User: What surface does the binder cover on this target, a GCN5-related N-acetyltransferase from Pseudopedobacter? I am starting from a 74-residue minibinder.

Target sequence: MEINLNIEQVTPELVWNVRQEVLYPDLGLEAVKLDDDFIGTHFGAFVDNKLAGVVSVYEDGDKLLFRKFSVRDEFQNKKIGSQLMEYVLNHAKLMEKNTIWCNARASALYFYKKFGFVSNGKTFTKNGINFMTIEKEI

Starting binder: MITLQEGNILIEIVSEIPKIHITTYAAYVNGDLLQIRVEKLDGRIDITVFTEPDTNFSDKQLKLIKKIIKEKEQ

This is the structural model for those sequences.
Amino acid sequence: MEINLNIEQVTPELVWNVRQEVLYPDLGLEAVKLDDDFIGTHFGAFVDNKLAGVVSVYEDGDKLLFRKFSVRDEFQNKKIGSQLMEYVLNHAKLMEKNTIWCNARASALYFYKKFGFVSNGKTFTKNGINFMTIEKEI
Amino acid sequence: MITLQEGNILIEIVSEIPKIHITTYAAYVNGDLLQIRVEKLDGRIDITVFTEPDTNFSDKQLKLIKKIIKEKEQ
């Protein structure tokens, strides 16, 4: 079966729905909005023009921060997450950033390691979820 | 490659790069949020409608949406 994938810049409203569904299913929409959503750049992965996954990126000096990387369950095992991650890595390169980084859920480290991310040693717990700061040189 | 000649004058185009204009719209249609990408290249207009997974528009609705956008882009 052939899958038509497009990655596009999207409005924050589309990002919030995916964040709530995938990352915070027990919380309301207000809990998934970030204060800096109007200064971030948001990307959506569309499978046959249907929104499958999202990520938000922010400039941090010579670094790029990405946040809330999430793919809807019905689109898992179609390499959507990998293609979205590669898009973000290429975006960071085009913006001439030296480093890309994220606070990742510890349960997702296996995914990010495949792209060359490494822990910088910083960890924290938020709402019972363990996070680790990861980074990759571009 | 285009060559123009008039008498003893020869003019040759070395390269030409067409401009692409991309406009992205966010819209609500009957309460459903959608995103529309409009790409203009060499007088052609290509319109793609993106939606949430559980939102579906009929072919008639899609044609109407595209018609409204084409009129806006004139």

Expert: The modelled site takes in a strand and helix near the target's N-terminus, a neighbouring pair of strands, and nearby loops. All structures and outcomes here are computational predictions, unchecked by experiment.

User: With the starting sequence as the baseline, what does Q35E+P53Q do?

Expert: It is predicted to impair binding. The mutations add a negative charge to the binder's fourth strand and replace a rigid loop proline. Neither this design nor the baseline docks convincingly, so contacts cannot explain the loss.

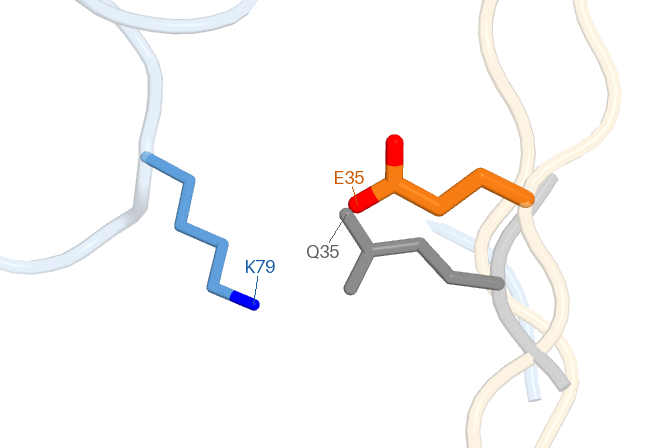
Q35E near target Lys79, with the old binder overlaid on the new pose; close-ups show old side chains in gray, new ones in orange and target residues in blue. Here and below, any dashes link polar atoms that lie close in one sampled model; the discussion ignores those that don't recur across predictions.

User: What about Q35R+R37Q?

Expert: This is a poorer predicted binder. The swap moves a positive charge along the fourth strand, but there is still no reliable pose to interpret.

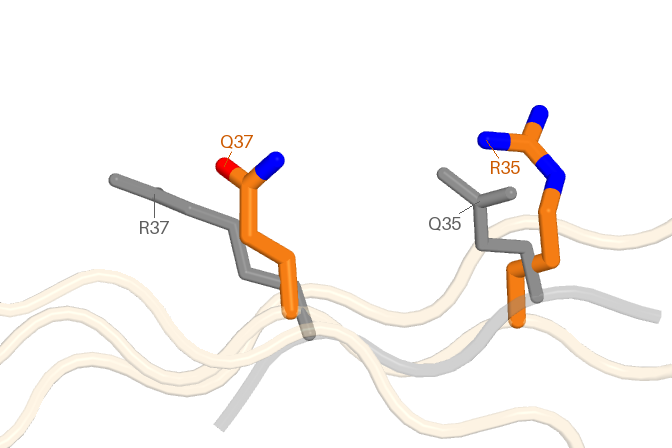
Q35R+R37Q, with the old binder overlaid on the new pose and no target residue near enough to draw.

User: And A26T+F50Y?

Expert: Predicted binding is essentially unchanged. Each mutation adds a hydroxyl to a binder strand, and the placement stays uncertain. The starting sequence remains the baseline.

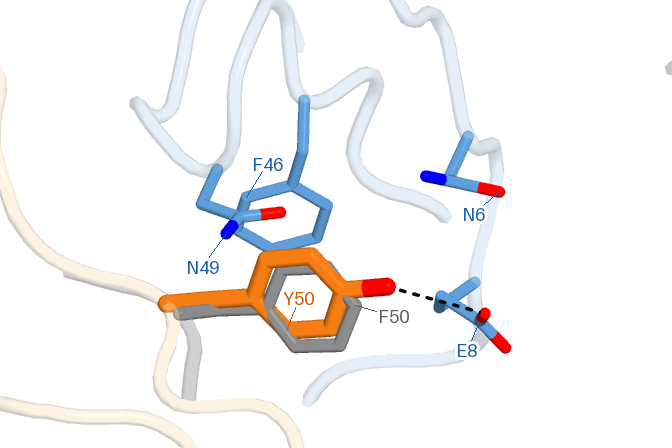
F50Y with target Asn6, Glu8, Phe46 and Asn49.

User: How does T3I+K19L fare?

Expert: It brings a large predicted gain and becomes the baseline. The binder now has a credible pose, yet its Ile3, in the first strand, makes no consistent target contact, and its loop residue Leu19 only grazes target Gln9. These more hydrophobic side chains may help indirectly, perhaps through the binder's fold, and neither can be credited alone.

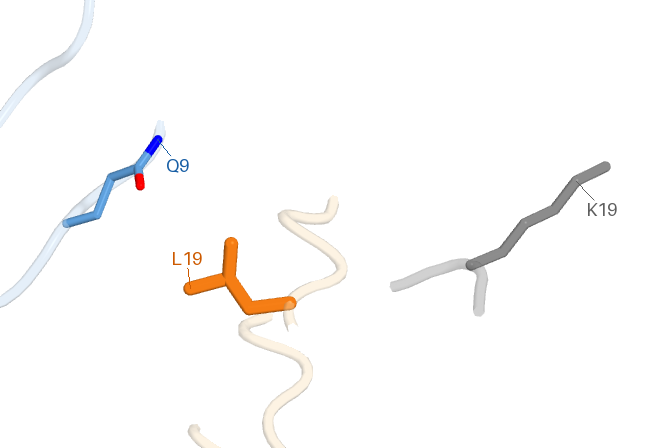
K19L beside target Gln9, with the old binder overlaid on the new pose.

User: What happens with A26W+T48D?

Expert: It is predicted to bind much more weakly, and the pose becomes unreliable. In the baseline, binder Ala26 in the third strand rests against target Thr11, while binder Thr48 in the fifth brushes target Asn49. Tryptophan may be too bulky, or aspartate may suit the strand poorly.

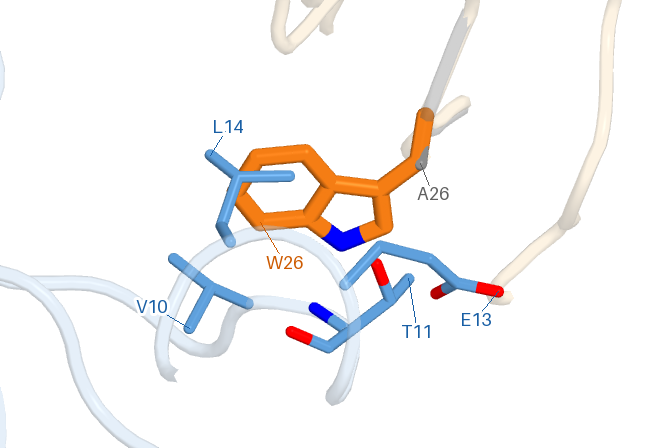
A26W overlaid on the baseline pose, with target Val10, Thr11, Glu13 and Leu14.

User: And T24Y+P53F?

Expert: It underperforms badly in silico. Binder Tyr24, in the third strand, hydrogen-bonds to target Glu8 and lies against Glu8 and Gln9, where threonine only skimmed Gln9. Binder Phe53 keeps proline's contacts with target Arg72 and Phe75 and adds Glu74.

Elsewhere, binder Gln35 gains a hydrogen bond to the target's Thr11 backbone, but binder Thr51 loses one to target Lys50. The larger rings may shift the fit in ways that added contacts cannot repay.

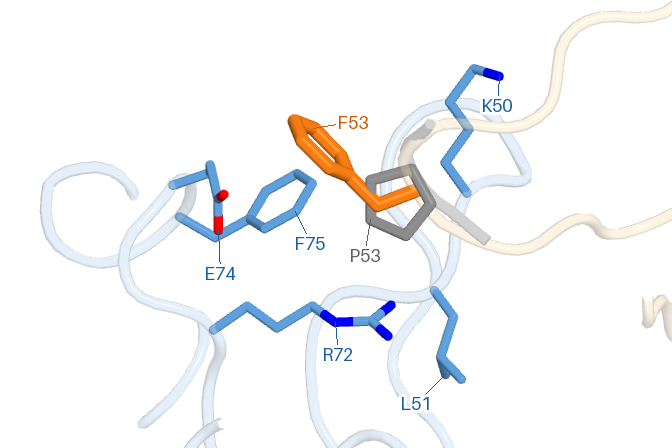
P53F with target Lys50, Leu51, Arg72, Glu74 and Phe75.

User: What does L19E+E52H do?

Expert: It causes a large predicted loss and leaves no dependable pose. The binder's loop residue Glu52 forms a salt bridge with target Arg72 in the baseline, which a mostly neutral histidine cannot reproduce. Charging binder position 19 also removes a recently acquired leucine, so either mutation could be responsible.

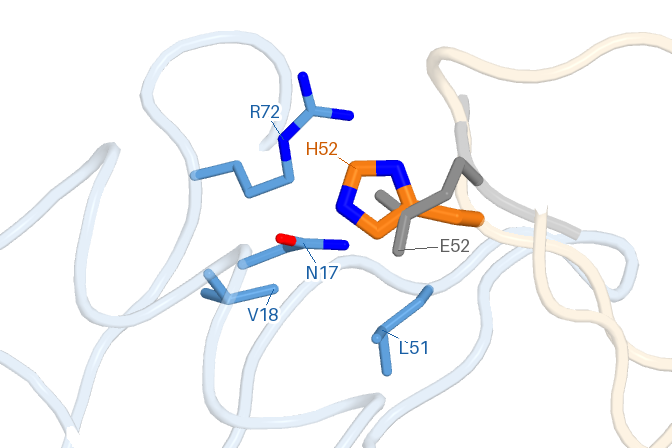
E52H with target Asn17, Val18, Leu51 and Arg72.

User: How about S15K+T51Y?

Expert: This is a much poorer predicted binder. In the binder's second strand, Ser15 hydrogen-bonds to target Glu13, whereas lysine simply leans on target Thr11. Binder Tyr51 keeps the backbone pairing with target Asn49 and Leu51 and packs against Asn49 and Lys50, but lacks threonine's hydrogen bond to Lys50.

Binder Val49 gains a backbone bond to target Asn49, while binder Thr55 and Asn56 release target Lys50 and binder Val14 leaves target Glu13. Small hydroxyl side chains seem to fit these spots better than long ones.

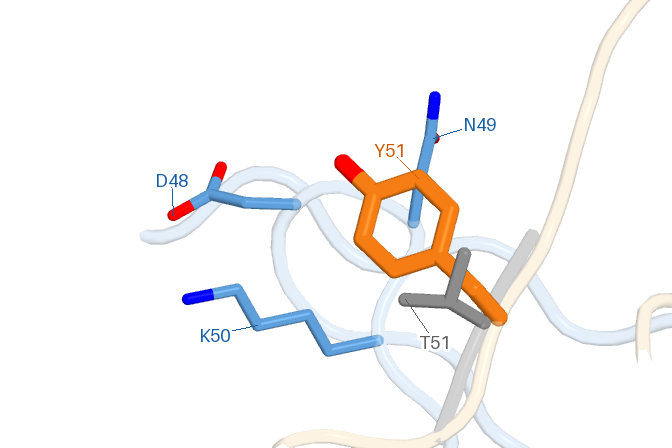
T51Y with target Asp48, Asn49 and Lys50.

User: What comes of V49Q+E52D?

Expert: It is predicted to impair binding severely, and the docking becomes uncertain. Binder Val49 has only a glancing contact with target Asn49, but its branched shape may support the fifth strand. Aspartate at binder position 52 keeps the charge, yet may be too short to meet target Arg72 well.

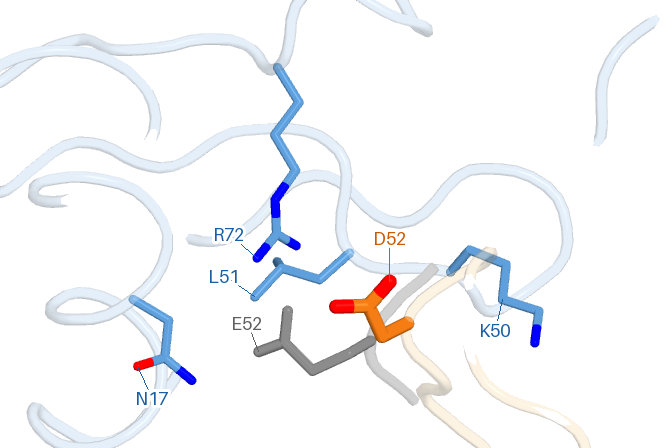
E52D overlaid on the baseline pose, with target Asn17, Lys50, Leu51 and Arg72.

User: And V14H+L33M?

Expert: The predicted loss is large. Binder Val14, in the second strand, sits against target Glu13; histidine finds no lasting contact, and neighbouring Ser15 loses its hydrogen bond to that glutamate. Binder Met33, in the fourth strand, retains leucine's contact with target Leu14 and also reaches Glu13. The disruption around binder position 14 is a plausible cause.

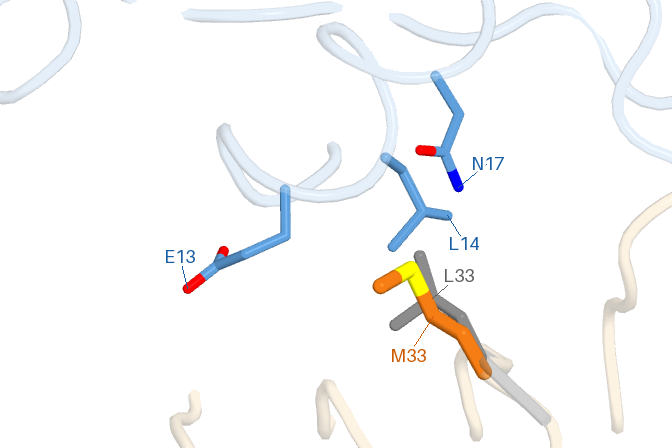
L33M with target Glu13, Leu14 and Asn17.

User: What about L33I+R37K?

Expert: It underperforms in silico. Binder Ile33 still meets target Leu14, and binder Lys37 keeps arginine's packing and salt bridge with target Glu8. With the same partners engaged, the contacts do not explain the loss.

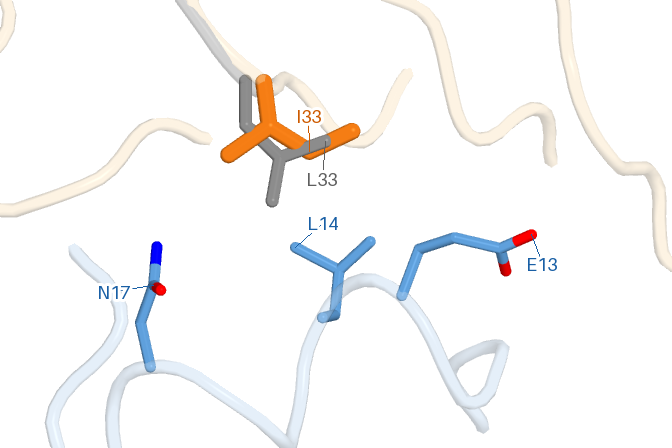
L33I with target Glu13, Leu14 and Asn17.

User: How does E52D+P53F turn out?

Expert: It is predicted to bind far more weakly, with no trustworthy pose. Both mutations alter the binder loop that holds target Arg72 by a salt bridge and covers target Phe75. A shorter acid and the loss of proline's rigidity could each unsettle it.

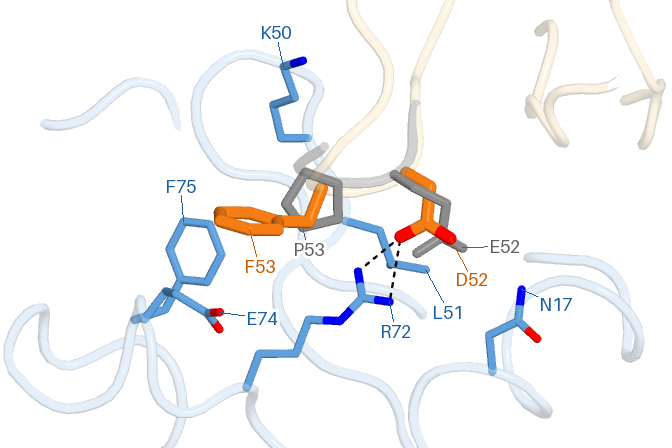
E52D+P53F with target Asn17, Lys50, Leu51, Arg72, Glu74 and Phe75.

User: And L33I+E52Q?

Expert: It shows a large predicted loss. Binder Ile33 touches target Glu13 as well as Leu14. Binder Gln52 reaches target Arg72 with a hydrogen bond in place of the salt bridge, and binder Asn56 loses its bond to target Lys50. Since glutamine has glutamate's length, this suggests that the charge matters.

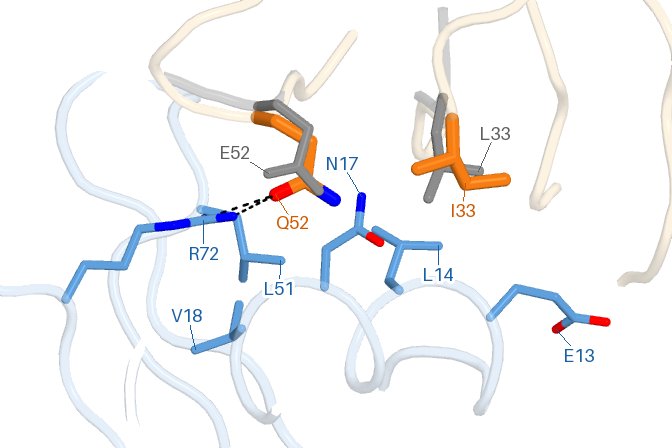
L33I+E52Q with target Glu13, Leu14, Asn17, Val18, Leu51 and Arg72.

User: What does E16F+L33I do?

Expert: It is predicted to improve binding, and becomes the baseline. Binder Phe16, in the second strand, lightly touches target Thr11, where glutamate had no stable contact. Binder Ile33 rests on target Leu14 as leucine did. Removing an acid near target Glu13 may help, as may two residues that favor strands, but neither mutation is tested alone.

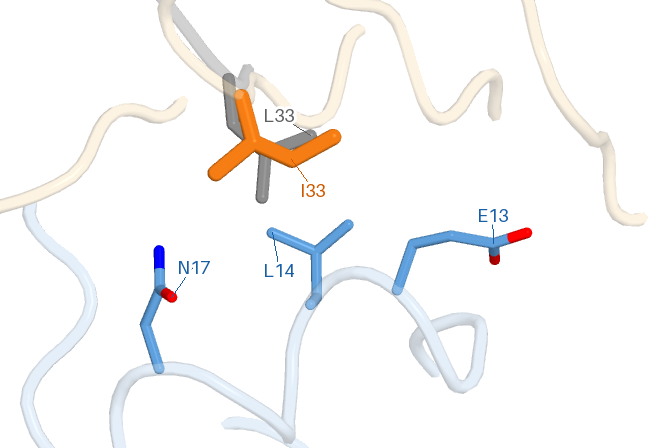
L33I with target Glu13, Leu14 and Asn17.

User: What happens with I33L+Q35R?

Expert: This is a poorer predicted binder. Binder Leu33 keeps the contact with target Leu14. Binder Gln35 hydrogen-bonds to the target's Gln9 backbone and lies against Val10, Leu14 and Phe46; arginine preserves all that and adds packing and a salt bridge with target Glu8. However, binder Ala26 comes off target Thr11 and binder Phe50 off target Glu8, so the new bridge may come at the expense of nearby packing.

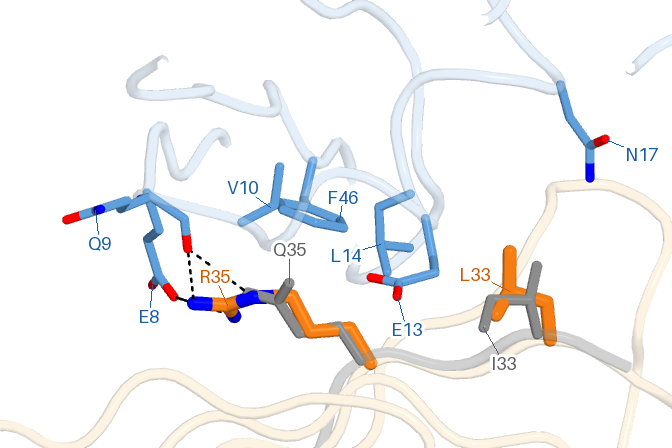
I33L+Q35R with target Glu8, Gln9, Val10, Glu13, Leu14, Asn17 and Phe46.

User: How about V14H+T55Q?

Expert: It falls far short of the baseline in silico. Binder His14 again fails to keep valine's contact with target Glu13, and binder Gln55 gives up the loop's backbone hydrogen bond to target Lys50. Binder Glu52 gains a bond to target Asn17, but binder Ser15 loses one to target Thr11 and binder Gln35 leaves target Phe46. The fit seems to loosen across the site.

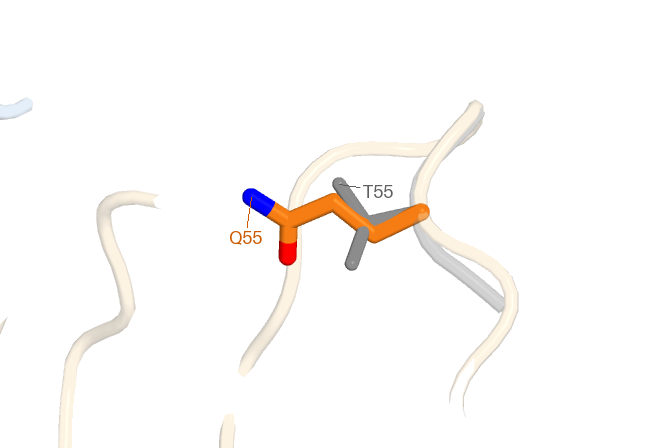
T55Q, with no target residue near enough to draw.

User: And Q35R+R44K?

Expert: It is predicted to bind more weakly. Binder position 44, in the fifth strand, makes no regular target contact with either side chain. Binder Arg35 again bridges to target Glu8, while binder Ala26 and Phe50 lose their packing against target Thr11 and Glu8, respectively.

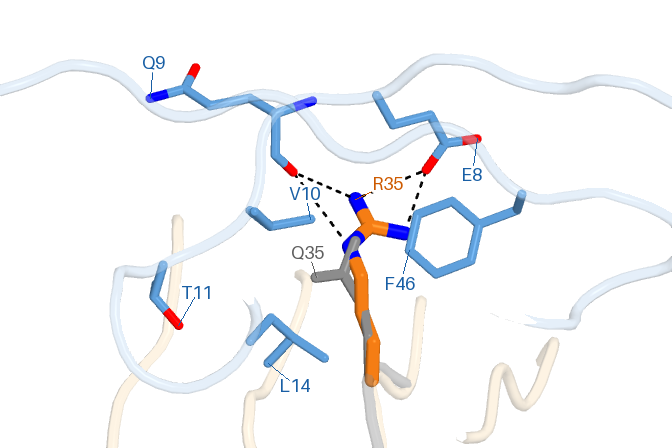
Q35R with target Glu8, Gln9, Val10, Thr11, Leu14 and Phe46.

User: What about P18K+Q35R?

Expert: The result is a predicted loss. Neither proline nor lysine at binder position 18, in the second strand, engages the target consistently. Binder Arg35 makes the same salt bridge, and the same packing disappears. That recurring pattern with different partner mutations points to the arginine, perhaps because it crowds a spot that glutamine fits.

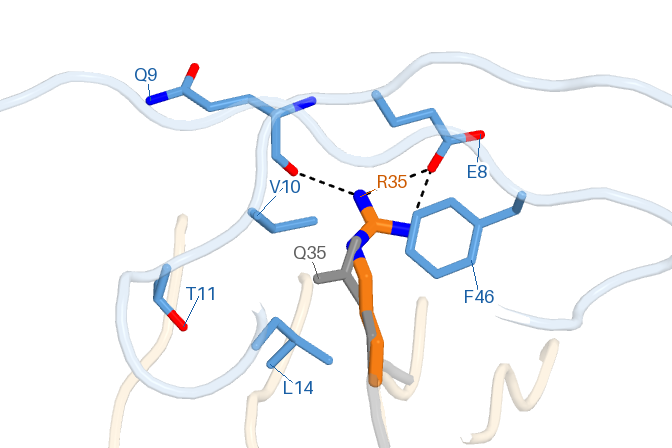
Q35R with target Glu8, Gln9, Val10, Thr11, Leu14 and Phe46.

User: How does F16S+A26P fare?

Expert: It is predicted to impair binding sharply. Binder Ser16 loses phenylalanine's light contact with target Thr11. Binder Pro26 still rests on Thr11, but proline lacks the backbone NH used in strand pairing and may distort the sheet.

Binder Val14 leaves target Glu13, and binder Ser15 loses its hydrogen bonds to target Thr11 and Glu13. New contacts from binder Phe50 to target Asn6 and binder Glu52 to target Asn17 apparently do not compensate.

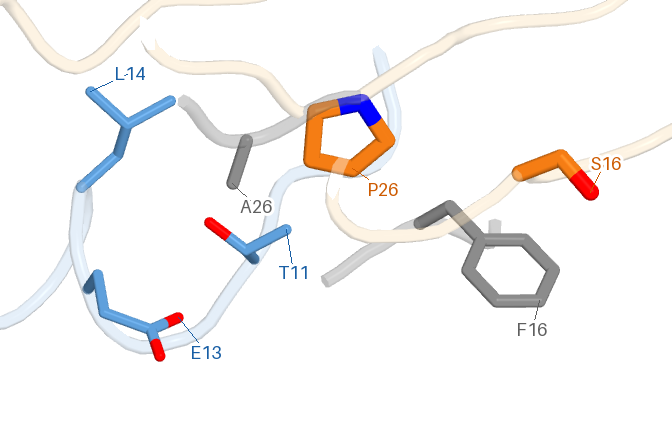
F16S+A26P with target Thr11, Glu13 and Leu14.

User: Which design is best overall?

Expert: The one carrying T3I+E16F+K19L+L33I. It is a far better predicted binder than the start, and its interface is modelled with confidence.

Final binder: MIILQEGNILIEIVSFIPLIHITTYAAYVNGDILQIRVEKLDGRIDITVFTEPDTNFSDKQLKLIKKIIKEKEQ

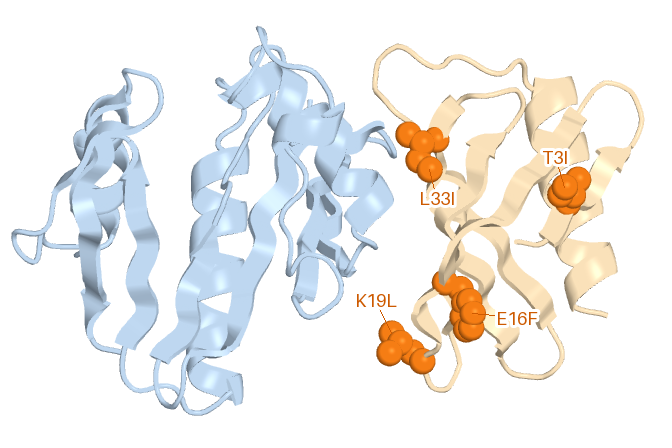
The final complex, with the target in pale blue, the binder in pale orange and side chains that differ from the start as orange spheres.

User: What does this target want from a binder?

Expert: Along the target's N-terminal strand and helix, the predictions favor compact side chains. Binder Val14 packs against target Glu13, and the hydroxyl of binder Ser15 bonds to target Thr11 and Glu13. Binder Ile17 covers target Gln9, Val10 and Thr11, small Ala26 meets target Thr11, and aliphatic Ile33 meets target Leu14. Neutral Gln35 on the binder bonds to the target's Gln9 backbone, while positively charged Arg37 pairs with target Glu8.

Across the rest of the site, they favor an aromatic binder Phe50 against target Glu8, Phe46 and Asn49. Binder Thr51 pairs its backbone with target Asn49 and Leu51 and bonds to target Lys50, as does the backbone of binder Thr55. Binder Glu52 offers target Arg72 a full-length acid, and binder Pro53 rests on target Arg72 and Phe75. Hydrophobic residues at binder positions 3, 16 and 19 accompany the predicted gains despite little direct contact.

The predictions disfavor shortening or neutralizing binder Glu52, arginine at 35, histidine at 14, tryptophan or proline at 26, long side chains at 15 and 51, and phenylalanine at 53. Because the mutations come in pairs, these individual preferences are inferences. Added contacts repeatedly accompany predicted losses here, so preserving the existing fit appears to matter more than reaching further.